Our target is UvsE, the UV DNA damage endonuclease of Deinococcus radiodurans. The site is a stretch of loops and flanking helices, where a hydrophobic patch lies among many charged side chains.

Here is the target: MTSACEAVPQLGLVCLTVGPEVRFRTVTLSRYRALSPAEREAKLLDLYSSNIKTLRGAADYCAAHDIRLYRLSSSLFPMLDLAGDDTGAAVLTHLAPQLLEAGHAFTDAGVRLLMHPEQFIVLNSDRPEVRESSVRAMSAHARVMDGLGLARTPWNLLLLHGGKGGRGAELAALIPDLPDPVRLRLGLENDERAYSPAELLPICEATGTPLVFDAHHHVVHDKLPDQEDPSVREWVLRARATWQPPEWQVVHLSNGIEGPQDRRHSHLIADFPSAYADVPWIEVEAKGKEEAIAALRLMAPFKKD

And here is our starting nanobody: EVQLVESGGRLVRTGGSLRLSCAASGFTFSDYTMAWFRQAPGKEREVVASIHRSSRSTFHSDFVKGRFTISRDNAKNTVYLQMNSLKPEDTAVYYCAARSQRDMVDYTDAESYEYWGQGTQVTVSS

Predicted complex (target, then binder):
């Protein structure tokens, strides 16, 4: 009855290590387009196979370092969502057993998986072609998560920000029509400019979408002195209420390079917000990756006297 | 001082190819998303292509898909636009633009970009 109240947050690793342990191969569009169709198939088969093996290694890395949350790179399978070219989809289908086995390596190690696509997704864009490409990209990411054997719930989150500013009503209206593999995993995060947590909360409530609170973004958006502002705790609690169950709540942690108003992520986390002390899951958004996690573990509340 | 300097624009025949370059200085290039916009006389600037700071993700407008390819070389602080199968409709001033990492900024909106080059003229003759 009392032991769960003493648990510290789980610190999540984002995509890569600074060290050589978790590194993924890629190919640029320009180099890919220079290849013949047969060369494209061979390239993607080799690349995807290699990245799946590296994912297996990432599961082992997380287990060995007591990391229970890992953000998948949204760039694991380049060209998967390329319009007019189904080579990536065919290669990934061919590798389905290997992909599923990689997913089992994470779940057998007790590692929660999520994804925060970084590129060119604006679901509520006023441009139809951007909306279409955004849904295609999200569907490809959801396909990867399905291929890993991951449940279609916010436990295996597909996280986005609110998109084009001033279009919250359009965002709320489109979410119910998203494909189920996307919709059932969707979360929304406040950003430093377009969508405050106050603007996202009614959207999240209306659509049953969890709110991921980012205190750094909140401080920048509202021009607050730092992440110890009382509103930070208020938003942790209000965001928690959007999670079912509340034990699945994820927040984002970052510091600014030159101070609280600097949007650029620092290498380490020097200032851990007191408001985050009881949050169950934290993605550590620091350029130092595993080094930042190690440093945080030496600080309160992670280091116990 | 931030500078973006485009080059490579010239007169070319329909069906021809060009490669535009944009050399950047005055900021940490690898932290910026880069884009090409174009503006024909009497038209608004419109996004042509954009490339994420990671180099792993790109956007290409529908009117150039399959013909144009954006790329970047972070070691040389340079972004490129390879333009193939050029059409008279591609005649415009082409601008290089940069924006810092800002989550959920509309990358197709010219107002979301902080820095701009002076442009390079591409003219496609029939």
């Amino acid at each position: 009855m009392t032991s769960a109240c003493e648990a510290v947050p789980q610190l999540g690793l984002v995509c890569l290590t600074v060290g050589p342990e978790v590194r993924f191969r890629t190919v640029t569009l320009s180099r890919y387009r220079a290849l013949s169709p047969a060369e494209r198939e061979a390239k993607l088969l080799d690349l995807y196979s290699s990245n799946i093996k590296t994912l297996r290694g990432a599961a082992d890395y997380c287990a060995a370092h007591d990391i229970r949350l890992y953000r998948l790179s949204s760039s694991l399978f380049p060209m998967l969502d390329l319009a007019g070219d189904d080579t990536g989809a065919a290669v990934l289908t061919h590798l389905a057993p290997q992909l599923l086995e990689a997913g089992h390596a994470f779940t057998d190690a007790g590692v929660r998986l999520l994804m925060h696509p970084e590129q060119f997704i604006v679901l509520n864009s006023d441009r139809p072609e951007v909306r279409e490409s955004s849904v295609r990209a999200m569907s490809a990411h959801a396909r990867v998560m399905d291929g890993l054997g991951l449940a279609r719930t916010p436990w295996n989150l597909l996280l986005l920000h609110g998109g084009k500013g001033g279009r919250g009503a359009e965002l709320a209206a489109l979410i119910p029509d998203l494909p189920d593999p996307v919709r059932l995993r969707l979360g929304l995060e406040n950003d430093e400019r377009a969508y405050s947590p106050a603007e996202l909360l009614p959207i999240c409530e209306a659509t049953g979408t969890p709110l991921v609170f980012d205190a750094h973004h909140h401080v920048v958006h509202d021009k607050l002195p730092d992440q110890e502002d009382p509103s930070v705790r208020e938003w942790v609690l209000r965001a928690r209420a959007t999670w079912q169950p509340p034990e699945w709540q994820v927040v984002h942690l970052s510091n600014g390079i030159e101070g609280p108003q600097d949007r650029r992520h620092s290498h380490l986390i020097a200032d851990f917000p007191s408001a985050y002390a009881d949050v169950p899951w934290i993605e550590v958004e620091a350029k130092g990756k595993e080094e930042a996690i190690a440093a945080l573990r030496l600080m309160a509340p992670f280091k116990k006297d | 001082e931030v500078q973006l300097v485009e080059s490579g624009g010239r007169l070319v025949r329909t069906g021809g190819s060009l490669r535009l370059s944009c050399a950047a200085s005055g900021f940490t290039f690898s932290d910026y998303t880069m884009a090409w916009f174009r503006q024909a006389p009497g038209k608004e600037r419109e996004v042509v292509a954009s490339i994420h700071r990671s180099s792993r993700s790109t956007f290409h407008s529908d009117f150039v898909k399959g013909r144009f390819t954006i790329s970047r070389d972070n070691a040389k602080n340079t972004v490129y636009l390879q333009m193939n199968s050029l059409k008279p409709e591609d005649t415009a001033v082409y601008y290089c633009a940069a924006r810092s990492q800002r989550d959920m900024v509309d990358y197709t909106d010219a107002e979301s970009y902080e820095y701009w080059g002076q442009g390079t003229q591409v003219t496609v003759s029939s």

Residues are numbered sequentially along each chain, without an antibody numbering scheme. Every interface comes from a model, and every effect on binding is computed from those structures rather than measured.

## Mutant 1: R56E+D103T+Y107L

We begin with three mutations. In the binder's CDR2, Arg56 rests against target Thr26 and Ser75. In CDR3, Asp103 sits near the target's similarly charged Glu192, while Tyr107 touches target Phe120 and Val122 and hydrogen-bonds to the Phe120 backbone.

This mutant is predicted to bind worse, so the start remains our parent sequence, the one we build on. The model cannot place the mutant reliably, and we cannot single out a cause.

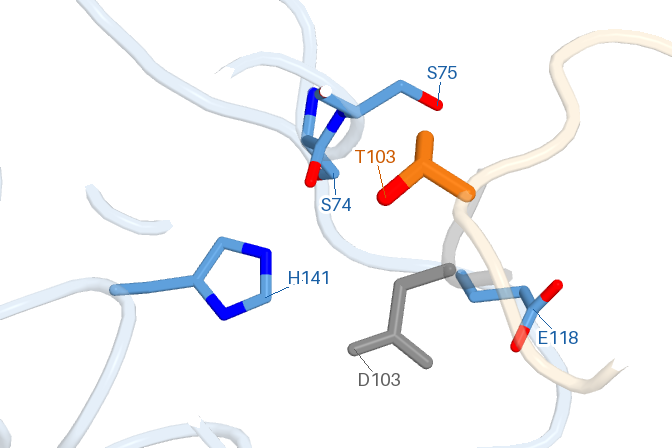
D103T, with the old binder overlaid on the new pose, showing the old side chain in gray, the new in orange, and target Ser74, Ser75, Glu118 and His141 in blue. Each close-up shows one of several predicted models, with close polar atoms joined by dashes; the text follows the consensus of the predictions, so the two can differ.

## Mutant 2: T58L+Y107L

Now Y107L is paired with a change at CDR2's Thr58, which only grazes target Leu29 and Phe120.

The pair is expected to hurt, and we drop it. No dependable pose emerges. Perhaps leucine cannot replace an aromatic ring against Phe120, though T58L could also contribute.

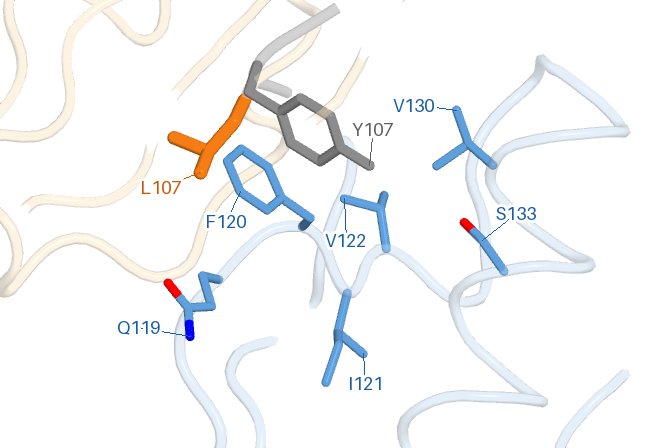
Y107L among target residues including Phe120, Val122 and Val130.

## Mutant 3: T58Y+D106Y+Y107M

Here Thr58 and Tyr107 change along with CDR3's Asp106, which forms a salt bridge with target Lys164 but also lies near target Asp126.

Together they are expected to reduce affinity, and the parent sequence stays. Again the placement is uncertain. Every mutant so far loses the ring at 107, which is suggestive, but never loses it alone.

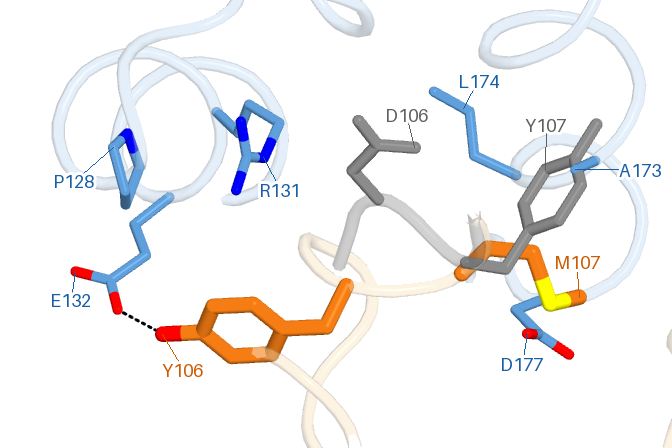
Y107M and D106Y, with the old binder overlaid on the new pose, near target Pro128, Arg131 and Glu132.

## Mutant 4: R53W+M104K+Y107F

Arg53 in CDR2 pairs with target Glu118, and Met104 in CDR3 leans on target His161. Tyr107, against target Phe120, this time loses only its hydroxyl.

This mutant is predicted to bind far better and becomes the parent sequence. Lys104 touches target His161, Asp191 and Glu192, forming a salt bridge with the last. Phe107 covers target Phe120, Val122 and Val130, while Trp53 finds no lasting partner. A positive charge reaching acidic residues is a plausible explanation, but the gain belongs to all three mutations together.

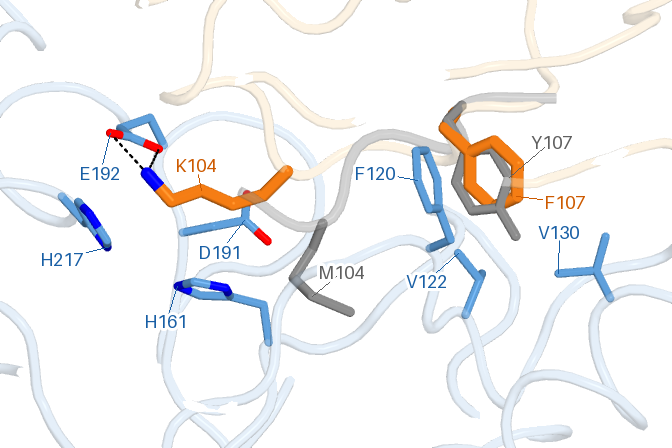
M104K and Y107F with target Phe120, Val122, Val130, His161, Asp191 and Glu192.

## Mutant 5: W53R+F59M+K104M

Next, Trp53 and Lys104 revert, and methionine replaces CDR2's Phe59, which lies against target Phe120, Glu129 and Val130.

These mutations are expected to hurt badly, and none is kept. There is no trustworthy pose to inspect, but losing the lysine's salt bridge, the ring at 59, or both would make sense of it.

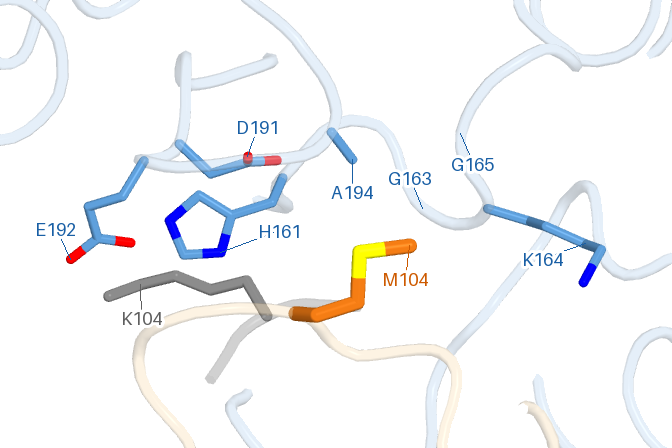
K104M near target His161, Asp191 and Glu192.

## Mutant 6: R102Y

CDR3's Arg102 presses against two of the target's own arginines, Arg263 and Arg264.

Tyrosine here is expected to enhance affinity greatly, and we carry it forward. It contacts both arginines and target His265, and hydrogen-bonds to that histidine's backbone. With a single mutation, the credit is clear. The likely reason is that a neutral ring preserves packing while removing charge repulsion.

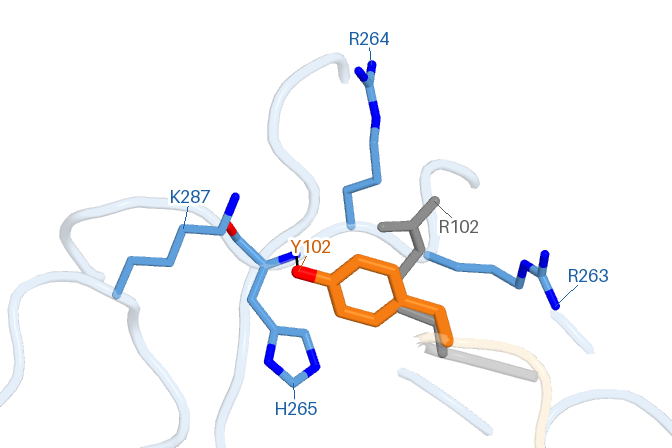
R102Y beside target Arg263, Arg264, His265 and Lys287.

## Mutant 7: S50V+I51Y

Back in CDR2, Ser50 sits against target Phe120, which Ile51 only brushes.

Predicted binding is about the same, so the parent sequence stands. Val50 still meets Phe120, and Tyr51 hardly reaches it or target Thr28. Elsewhere, new hydrogen bonds appear while other contacts disappear, and these may cancel out.

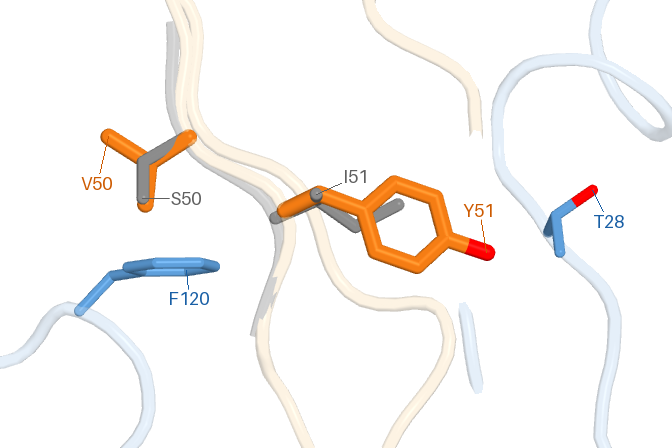
S50V and I51Y with target Thr28 and Phe120.

## Mutant 8: T58I+Y102T

This pair changes Thr58, at the fringe of target Leu29 and Phe120, and Tyr102, which spans target Arg263 to His265.

The mutant is predicted to bind far worse and is set aside. Its pose is unresolved. Threonine is probably too short to do the tyrosine's job, although every mutant altering position 58 has also fared poorly.

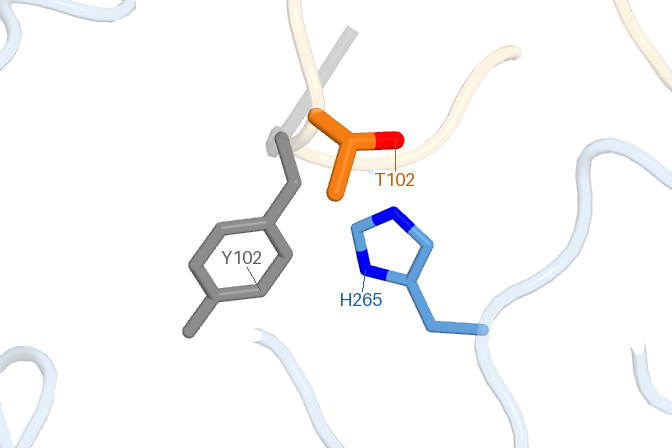
Y102T and target His265, with the old binder overlaid on the new pose.

## Mutant 9: S50A+V105T

Ser50 touches target Phe120, and CDR3's Val105 rests on target Arg193.

These mutations are expected to help, and both join the parent sequence. Ala50 keeps the Phe120 contact, while Thr105 stays against Arg193 and adds a hydrogen bond to it. Alanine may suit the hydrophobic ring, and threonine offers a hydroxyl within valine's shape, but we cannot separate their effects.

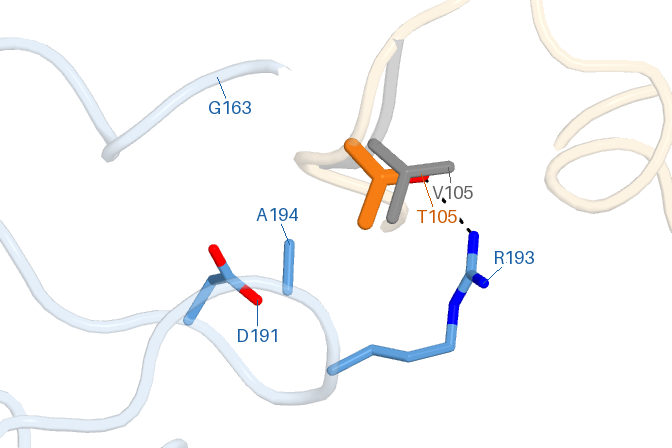
V105T with target Gly163, Asp191, Arg193 and Ala194.

## Mutant 10: D103M

By now, the binder's Asp103 forms salt bridges with target Arg193 and Arg263.

Methionine is expected to leave affinity roughly unchanged and is not adopted. It lies along Arg193 without either bridge. New packing and shifts elsewhere may compensate, so the charge here appears dispensable.

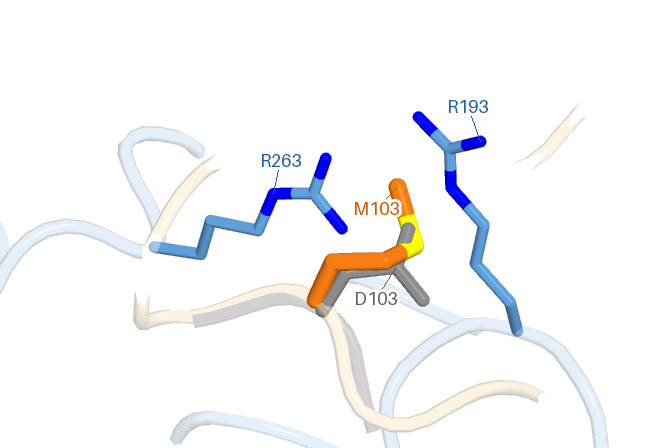
D103M with target Arg193 and Arg263.

## Mutant 11: D106I+T108I

In CDR3, Asp106 touches target Val122 and pairs with Lys164, while Thr108 contacts target Arg127.

The two isoleucines are expected to reduce affinity sharply, and we discard them. Both still make contact, Ile106 with target Val122, Gly163 and Lys164, and Ile108 with target Arg127 and Val130. But the bridge from 106 is gone, as is the one from binder Asp103 to target Arg263. Hydrophobic contact seems a poor substitute among these charged residues.

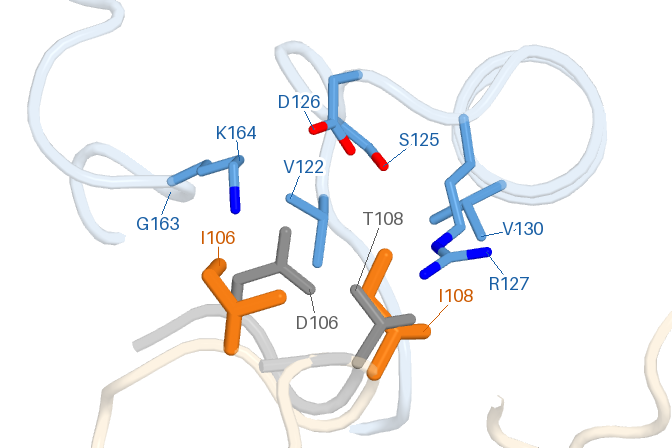
D106I and T108I near target Val122, Arg127, Val130 and Lys164.

## Mutant 12: I51W+D103E

Both side chains grow here: Ile51, which skims target Phe120, and Asp103, which bridges target Arg193 and Arg263.

The mutant is predicted to bind about as well as the parent sequence, which we retain. Trp51 reaches target Thr28, apparently to little benefit, and Glu103 makes the same salt bridges as aspartate.

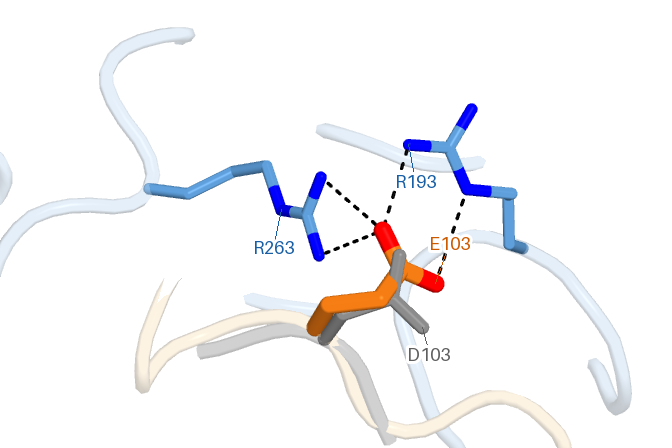
D103E with target Arg193 and Arg263.

## Mutant 13: H52S+D103E

D103E returns, now with a change at CDR2's His52, which contacts target Gln119 and Phe120.

This combination is expected to enhance affinity and becomes the parent sequence. Ser52 keeps both neighbours, and Glu103 keeps both bridges while lying against target Arg193. The previous mutant hints that serine matters, perhaps by easing crowding, but the contacts do not clearly explain the gain.

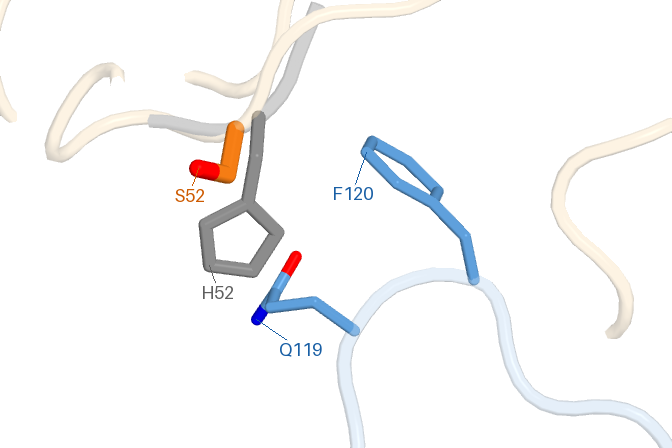
H52S beside target Gln119 and Phe120.

## Mutant 14: S52H+D106N

Ser52, against target Gln119 and Phe120, reverts to histidine. Asp106, the partner of target Lys164, becomes a neutral amide.

Predicted binding is far worse, with no reliable pose, and neither mutation is kept. Since His52 is tolerated alongside Glu103 in mutant 12, suspicion falls mainly on the lost charge at 106, although that change is never tested alone.

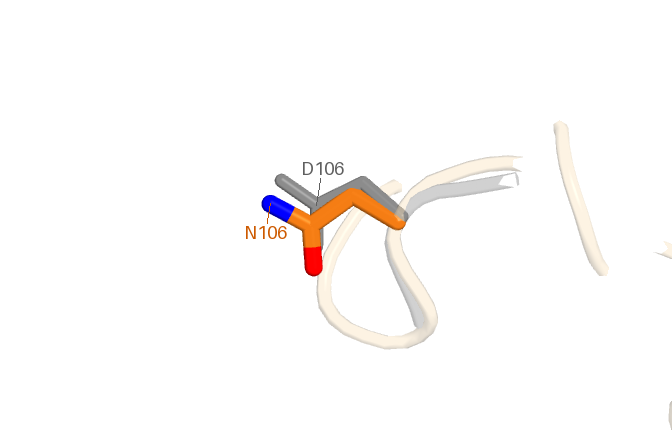
D106N, with the old binder overlaid on the new pose and no target residue close enough to draw.

## What the predictions favor

The best design is mutant 13, predicted to bind far better than the start, with a confidently modelled interface. It carries S50A+H52S+R53W+R102Y+D103E+M104K+V105T+Y107F.

Here is its sequence: EVQLVESGGRLVRTGGSLRLSCAASGFTFSDYTMAWFRQAPGKEREVVAAISWSSRSTFHSDFVKGRFTISRDNAKNTVYLQMNSLKPEDTAVYYCAARSQYEKTDFTDAESYEYWGQGTQVTVSS

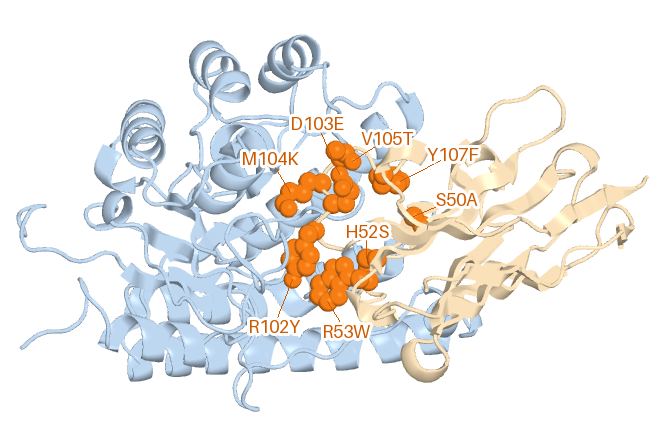
The final complex, with the target in pale blue, the binder in pale orange, and side chains that differ from the start as orange spheres.

So what does this target want? Around its Phe120, the predictions favor aromatic rings at binder positions 59 and 107, with small side chains at 50 and 52. Extra bulk at 51 brings no evident gain.

Along CDR3, they favor matching each local charge: lysine at 104 for target Glu192, aspartate at 106 for target Lys164, and, best supported of all, a neutral tyrosine at 102 against target Arg263 to His265. Beside target Arg193, glutamate at 103 and threonine at 105 fit, though 103 also accepts methionine and the Thr105 hydrogen bond is not evident in the final model.

The predictions argue against a positive charge at 102. More tentatively, because these mutations come in groups, they suggest we avoid removing the rings at 59, 102 and 107, neutralizing 104 or 106, or enlarging Thr58.